# Sequence replacements in a minibinder against a DUF222 protein

The target is a DUF222 domain-containing protein from Mycobacteriaceae, and the sequence used here may be only one domain of it.

Target sequence: MSTDTTAGEATTTSGYTKAQAKALDAKLAEATNRLRAAMGRADNAANDIHRAAGDKTGYFHGRRHATWELSLDDAIDTARRVAAGQVDVLGNRAAGNLRNAPHRATAALHARDIALEEIAAAHAVVEQLEQVWRDNGRWSRFFMVPGGHIHSSTACHTLHVTTQIGWLPDLSGESEAEAVNAYGSVLCTHCFSSAPVEWTTKAPEPVDPALCPGSKNYVPGANLRLCSPRGTCPECGQTVSVTSRGNARKHEPA

Starting binder, 93 residues: MSRYYELDISAVVGGKEYELEVPFYADEDSDEDERLESVYPIPLDEQGRLYYAEVVAEYRARDDTLTLTLDIYQLSKQGHRLVYSDRFDYDLR

Co-folded model of the target and the binder:
Amino acid sequence: MSTDTTAGEATTTSGYTKAQAKALDAKLAEATNRLRAAMGRADNAANDIHRAAGDKTGYFHGRRHATWELSLDDAIDTARRVAAGQVDVLGNRAAGNLRNAPHRATAALHARDIALEEIAAAHAVVEQLEQVWRDNGRWSRFFMVPGGHIHSSTACHTLHVTTQIGWLPDLSGESEAEAVNAYGSVLCTHCFSSAPVEWTTKAPEPVDPALCPGSKNYVPGANLRLCSPRGTCPECGQTVSVTSRGNARKHEPA
Amino acid sequence: MSRYYELDISAVVGGKEYELEVPFYADEDSDEDERLESVYPIPLDEQGRLYYAEVVAEYRARDDTLTLTLDIYQLSKQGHRLVYSDRFDYDLR
Repeated sequence: MSTDTTAGEATTTSGYTKAQAKALDAKLAEATNRLRAAMGRADNAANDIHRAAGDKTGYFHGRRHATWELSLDDAIDTARRVAAGQVDVLGNRAAGNLRNAPHRATAALHARDIALEEIAAAHAVVEQLEQVWRDNGRWSRFFMVPGGHIHSSTACHTLHVTTQIGWLPDLSGESEAEAVNAYGSVLCTHCFSSAPVEWTTKAPEPVDPALCPGSKNYVPGANLRLCSPRGTCPECGQTVSVTSRGNARKHEPA
Repeated sequence: MSRYYELDISAVVGGKEYELEVPFYADEDSDEDERLESVYPIPLDEQGRLYYAEVVAEYRARDDTLTLTLDIYQLSKQGHRLVYSDRFDYDLR
């Protein structure tokens, strides 16, 4: 019986099968998630450093979002002084609870140090796995976008730079022909030139009999700028939540 | 200020439990609502069926609340099929 490497598939070099490509890309997805989480913890810790330094937020330099008055470097310098017991640098900003100020500053500085170590470790794993991919033929990798299609290239012109993507490691190493055969109706036609155009549209979901037929369908007249947009479902008449595209969320009829 | 949240949610697909750790940044000083969509891989089940999770995070600034909507779709030649849906509400105050 032929192996995956002998079946004419455009897969990895010697020693890398589809199964190995899938396993490595699962590790890459996991490491990428760890890196993102560590970066988030570092951001939280940086904000805690600013708070420990007595910093304030405001709308500065024409920005649409509140930012800190101090630079991070200045906030770190101030927080280190507070951690050392020099709470007088806070002035009147923290006069009501100075006995805990050194502990809060120490904790914030420590949390950021830990997060930075975690970032460095996760980034090193991502780079190691990316280097394996580059060194072994750059096997096919696949991802989804929200509400969209399967893509194979992050350079696809149908993607915005802010598009959130989700890797599909269980497809890694598959050829275009195999992907078209298995998933033709959900493939991006720009990434997969052999996919039929009529197959690239999202198929309607099977109807759950417990749900109102109006679920996931457009609701006219909803004000999508409200914080919790709602509208009257044309099928059942109930007021229901709607998505950012104006479609009713899943609900049961009255 | 932006604040990072790691939110644990779970689903059952094909009799197997899957856990997802969903990142979300909220701008706690903004008076604007936020909506983020993301997708997550689900391992193949024992029958080799492919799934993905779509998470919609909706932050309401006035109440400082977050709603996560989890939809899991099966992918096939016929397209997307919704196989699981759930909602998780958080008070971030």

The site has two main regions. One is a polar helix that includes target N44, N47 and R51, together with a nearby loop. The other is a stretch of strands and loops around target M144, P146, G166, D170 and Y183. The starting binder meets both with its own strands and loops.

All structures here are computed, and whether a replacement strengthens, weakens or maintains binding is also judged by calculation rather than measurement. Each trial alters the running best and is compared with it. Replacements always refer to binder residues.

## 1. H80->K

This replacement in strand 6 is predicted to bind worse. Binder H80 hydrogen-bonds to the backbone of target G148 and rests against V186 and K202. With lysine, the model finds no reliable pose, so the new contacts are unknown. A flexible amine may be a poor substitute for a flat ring here. The starting design remains the running best.

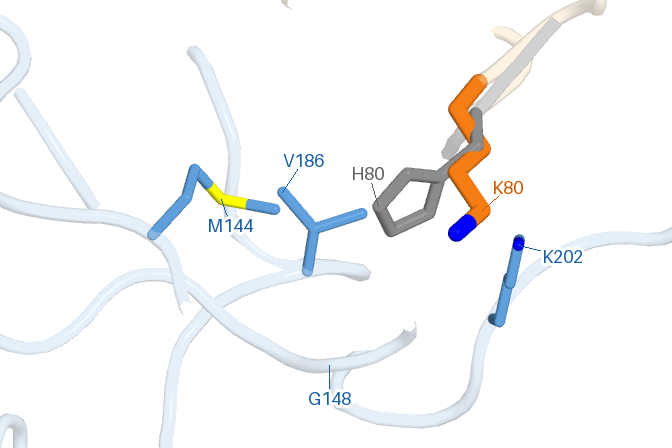
H80->K, with the variant laid onto the earlier pose, shows the old side chain in gray, the new one in orange and target M144, G148, V186 and K202 in blue. Here and below, any dashes link polar atoms that lie close in one sampled model; the text follows the consensus of the predictions, so the two can differ.

## 2. Y52->W

The predicted effect of tryptophan at this strand 4 position is negative. Binder Y52 lies against target M144, whereas the variant cannot be placed with confidence. Tryptophan is still aromatic, but its larger ring system may not fit beside the methionine. Tyrosine stays.

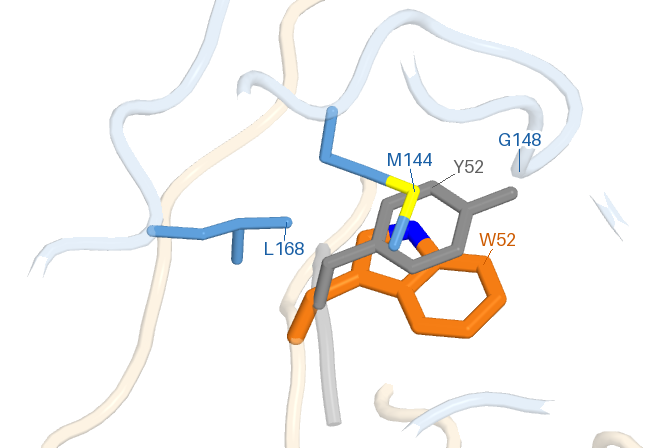
Y52->W is shown with target M144, G148 and L168.

## 3. L44->K

With lysine in this loop, the design is predicted to bind better. Both leucine and lysine touch target D170 and make a backbone hydrogen bond to it. The pose shifts, bringing binder L50 against target D170 and binder L75 against target M144.

A positive side chain plausibly suits the neighbouring aspartate better than a hydrophobic one, although no salt bridge appears. The added packing may also contribute. L44->K enters the running best.

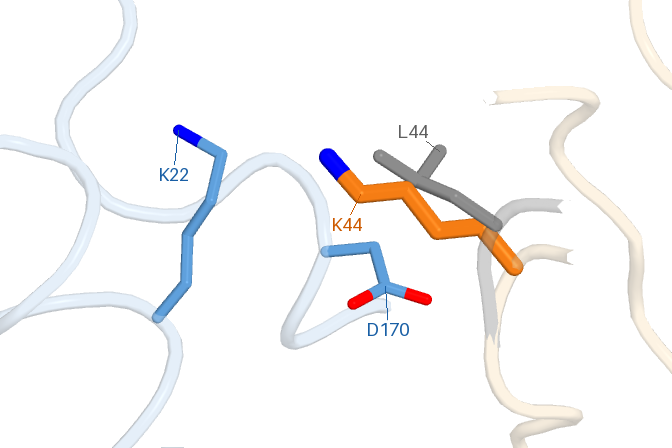
L44->K is shown with target K22 and D170.

## 4. E19->K

This charge reversal in strand 2 is predicted to bind about as well as the running best. Neither side chain keeps a steady contact with the target, which may explain the tolerance. The pose shifts and binder E32 gains a salt bridge to target R64, without a net benefit. The replacement is not kept.

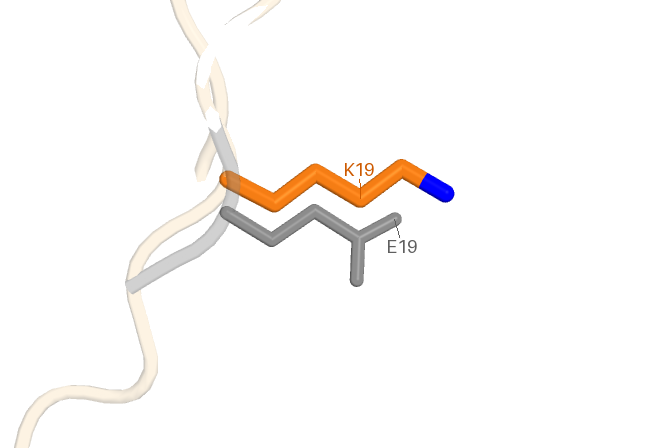
E19->K is shown with no target residue close enough to draw.

## 5. R35->E/Y40->R/K44->H

Together these are predicted to bind far worse. Binder positions 35 and 40, in strand 3, previously had no steady target contact. Now E35 grazes target T243, S244 and R249, and R40 grazes target N33. In the loop, binder H44 retains the contacts with target D170 and adds a hydrogen bond to it.

The shifted pose gains a salt bridge from binder E32 to target R63, but separates binder E37 from target P146, V39 from target M144 and L50 from target D170. New polar contacts evidently do not guarantee improvement. No single replacement can be blamed, and all are dropped.

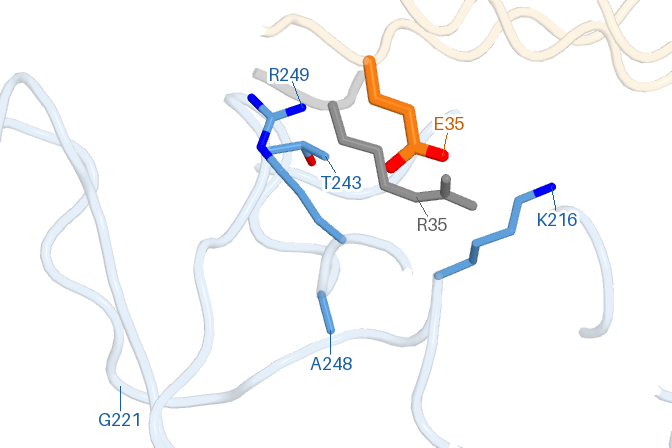
R35->E is shown with target K216, G221, T243, A248 and R249.

## 6. G14->D/P41->V

For this pair, the predicted effect is negative. Binder loop position 14 stays out of steady contact. In strand 3, P41 touches target P169, while V41 lies on target G166, W167 and L168 instead. As the pose moves, binder L50 loses target D170 and L171.

The cost could come from that rearrangement or from removing a glycine that the loop needs for its shape. The trial cannot separate the two, and the running best is unchanged.

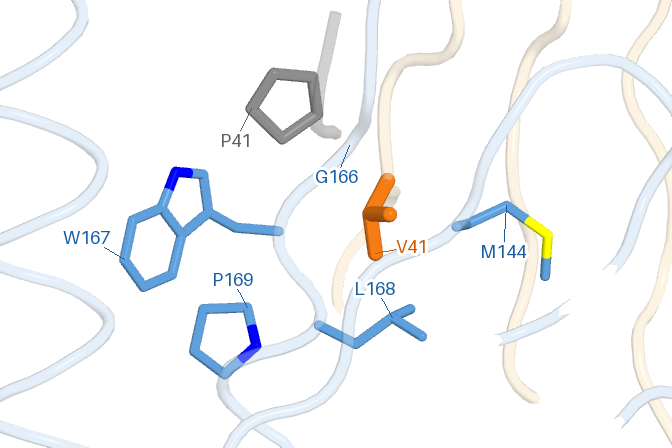
P41->V is shown with target M144, G166, W167, L168 and P169.

## 7. Y52->F/H80->R

The predicted effect here is neutral. Binder F52 rests on target M144 just as tyrosine does, suggesting that a six-membered ring is enough for this contact. Binder H80 only brushes target G148 and V186 in the running best, while R80 hydrogen-bonds to the G148 backbone in a shifted pose.

Unless the replacements offset each other, positive charge alone does not explain the earlier lysine result. Arginine's flat hydrogen-bonding group may imitate histidine more closely. Neither replacement is carried forward.

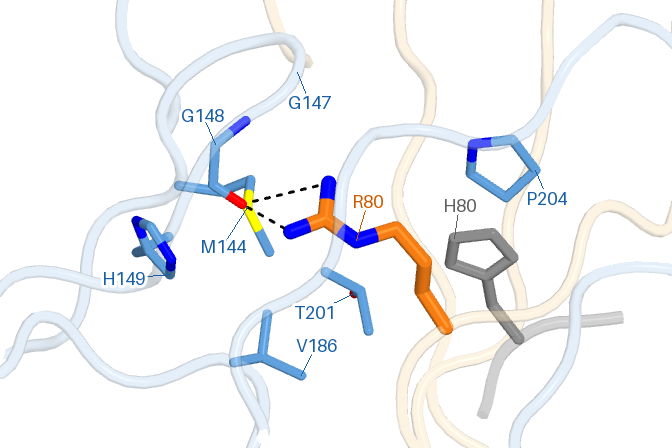
H80->R is shown with target M144, G147, G148, H149, V186, T201 and P204.

## 8. E58->D/L82->Q

Predicted binding is essentially unchanged by this pair. In strand 4, binder E58 has no steady contact, while the shorter D58 meets target C227 after a shift in pose. Position 82 in strand 6 has no lasting contact as either leucine or glutamine. The new peripheral contact seems to add little, and the pair is set aside.

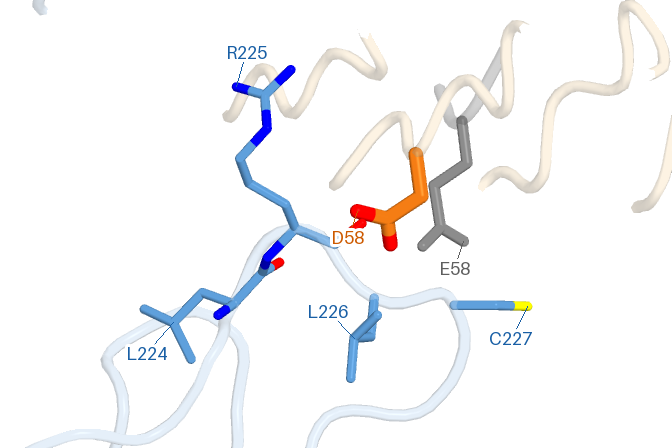
E58->D is shown with target L224, R225, L226 and C227.

## 9. Q78->I

Isoleucine in this loop is predicted to bind worse. Binder Q78 lightly touches target S185, and I78 makes similarly faint contact with target A203, P204 and P206. In the new pose, binder K44 loses its backbone hydrogen bond to target D170, L50 leaves target L171 and K77 leaves target A182.

Gains elsewhere, including binder R60 on target C227, apparently do not compensate. The hydrophobic side chain finds little to bury itself against, and glutamine is retained.

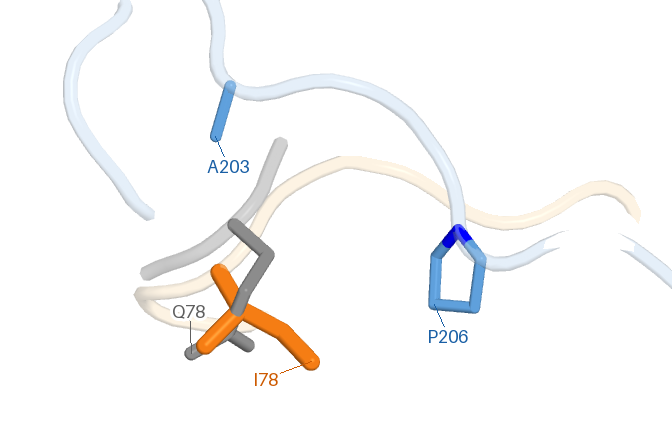
Q78->I is shown with target A203 and P206, with the old binder laid onto the new pose.

## 10. Y25->L/P41->V/I42->F

This combination is predicted to bind better. In strand 2, binder Y25 gives up a hydrogen bond to target D43, and L25 makes no steady contact. In strand 3, V41 trades target P169 for G166 and L168, while position 42 only skims target D170 before and after.

The pose shifts. Binder E37 gains a backbone hydrogen bond to target Q164, L50 reaches target L168 and Y52 reaches target P146. Some packing is lost, including binder V39 on target M144. Valine favors strand geometry and may sit well along this stretch, but it also appeared in trial 6, so it cannot take the credit alone. All three replacements join the running best.

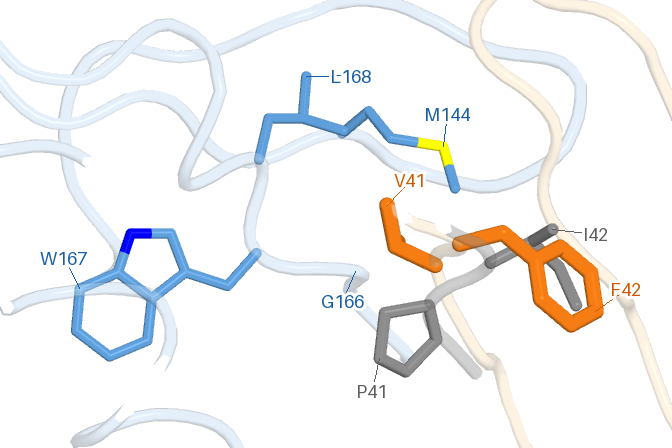
P41->V/I42->F is shown with target M144, G166, W167 and L168, with the old binder laid onto the new pose.

## 11. V41->P/K77->F/H80->K

The predicted effect is strongly negative. In the running best, binder V41 lies on target G166 and L168. Loop residue K77 hydrogen-bonds to the backbone of target N181 and runs along A182, Y183 and G184. Binder H80 touches target G147 and bonds to the G148 backbone.

The variant has no dependable pose. Phenylalanine cannot supply lysine's side-chain hydrogen bond, and H80->K was already unfavorable alone, but the individual costs are unresolved. The set is discarded.

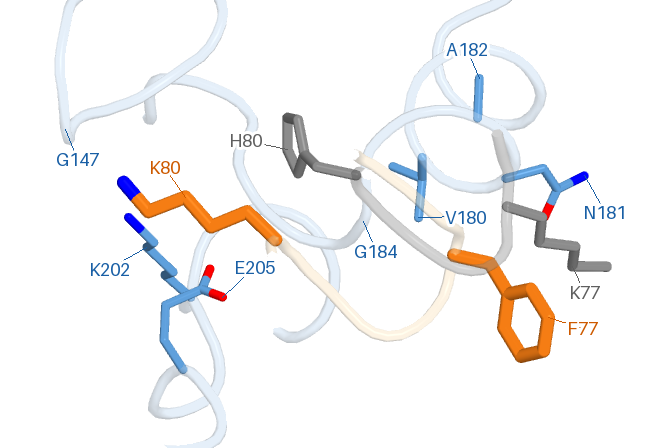
K77->F/H80->K is shown with target G147, V180, N181, A182, G184, K202 and E205.

## 12. A57->S/R60->S

With two serines in strand 4, the design is predicted to bind better. Neither position holds a steady target contact before or after. The pose shifts and binder L75 loses contact with target L168, so the contacts do not explain the gain. An indirect effect of charge or strand shape is possible. Both serines are carried forward.

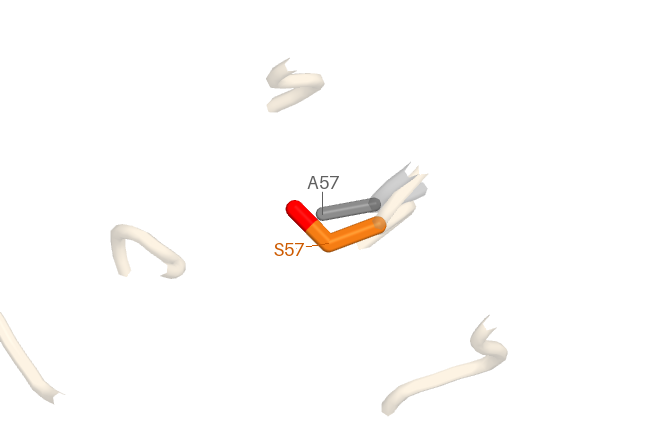
A57->S is shown with no target residue near enough to draw.

## 13. Y52->R

Arginine at this position is predicted to bind far worse. Binder Y52 now lies against target M144 and P146 and hydrogen-bonds to the G147 backbone. R52 keeps only the M144 contact. The pose moves, and binder K44 loses its backbone bond to target D170, L50 leaves target L168 and L75 leaves target I150.

Alongside the tryptophan and phenylalanine results, this suggests that the nonpolar patch prefers a medium-sized aromatic ring to a long, charged chain. Y52 remains.

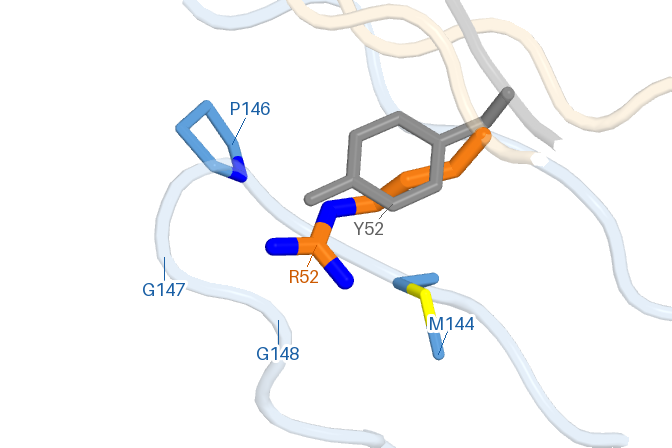
Y52->R is shown with target M144, P146, G147 and G148.

## 14. M1->Y/D29->Q/S76->Y

These loop replacements have a large negative predicted effect. Binder M1 sits among target N47, T57, A66 and W68, and Y1 exchanges T57 for T67. Binder D29 forms a salt bridge with target R51, which neutral Q29 reduces to a hydrogen bond. Y76, like the serine it replaces, only grazes target Y183.

The shifted pose also separates binder V39 from target I165, L50 from target L168 and Y52 from target P146. Both the lost charge pair and the altered packing could matter. None of the replacements is kept.

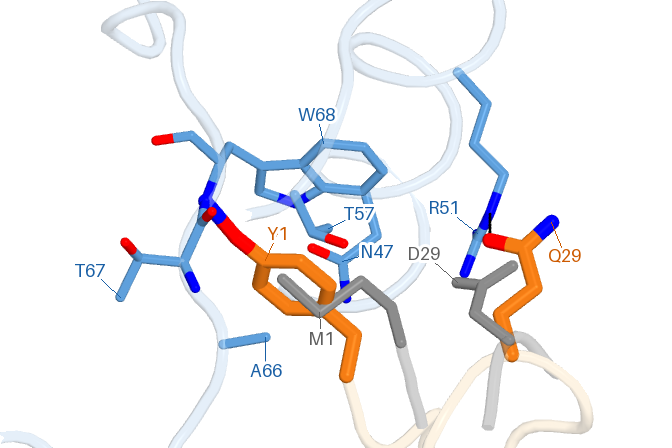
M1->Y/D29->Q is shown with target N47, R51, T57, A66, T67 and W68.

## 15. M1->Y/E32->K

This variant is predicted to bind far worse. Binder Y1 leaves methionine's place by target N47, T57, A66 and W68, and only brushes target R51. Loop residue E32 had a salt bridge to target R64 and contact with H65, whereas K32 puts a positive charge near that arginine. Binder R3 also loses contact with target N44 as the pose shifts.

Charge repulsion and a poorly fitting ring are both plausible causes, since neither replacement is tested alone. The running best stands.

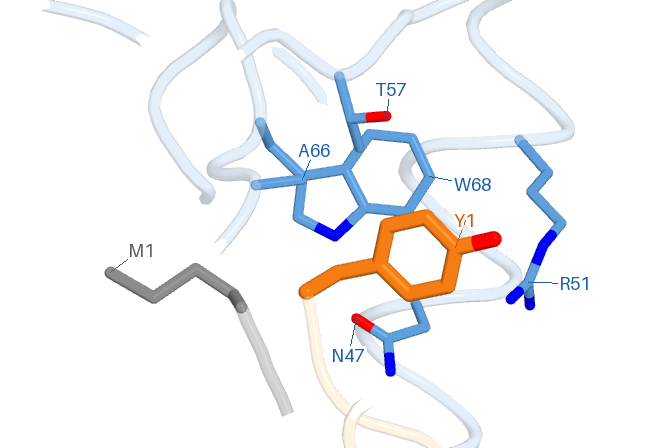
M1->Y is shown with target N47, R51, T57, A66 and W68, with the old binder laid onto the new pose.

## 16. L82->V

The predicted effect of this smaller side chain in strand 6 is neutral. Neither leucine nor valine maintains a target contact, consistent with the tolerance of glutamine in trial 8. Leucine is retained.

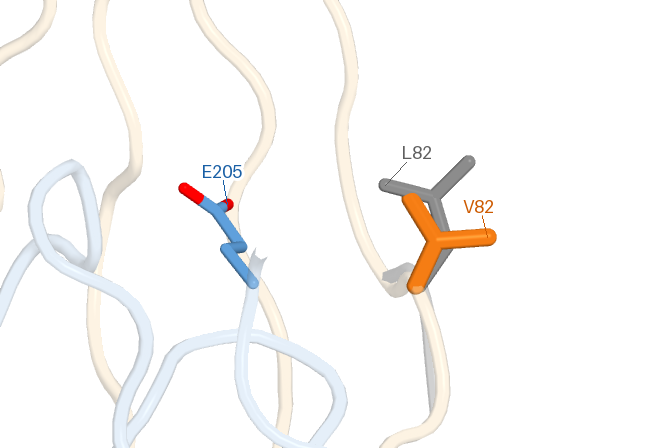
L82->V is shown with target E205.

## The resulting design and what the target favors

The overall best is the design from trial 12, carrying Y25->L/P41->V/I42->F/L44->K/A57->S/R60->S. It is predicted to bind far better than the starting design, and its interface is modelled with confidence.

Final sequence: MSRYYELDISAVVGGKEYELEVPFLADEDSDEDERLESVYVFPKDEQGRLYYAEVVSEYSARDDTLTLTLDIYQLSKQGHRLVYSDRFDYDLR

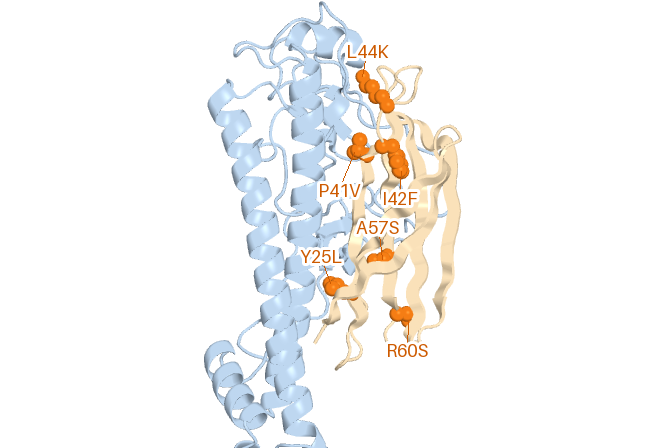
The whole final complex shows the target in pale blue and the binder in pale orange, with side chains that differ from the start as orange spheres.

The predictions favor a medium-sized aromatic at binder position 52, against target M144 and P146. Tyrosine also reaches the G147 backbone, and phenylalanine appears tolerated in an earlier design. Around it, nonpolar binder V39, V41, L50 and L75 cover target P146, G166, L168, M144 and Y183, although their individual contributions are not isolated.

At the edges, the predictions favor lysine over leucine at binder position 44, beside target D170. They also support keeping histidine, or possibly arginine, at position 80 to bond with the target G148 backbone, and K77 to reach the target N181 backbone.

In the helical region, binder S2 and Y4 make backbone hydrogen bonds to target N47 and N44, and R3 pairs with target D48. Combined trials suggest keeping flexible M1 by target W68, and acidic D29 and E32 opposite target R51 and R64.

The clearest things to avoid, according to the predictions, are tryptophan or arginine at binder position 52, isoleucine at 78 and lysine at 80. Tyrosine at position 1 and loss of either acidic residue are also suspect. New peripheral contacts appear to be a poor trade when they displace the binder from target L168, D170 and their neighbours.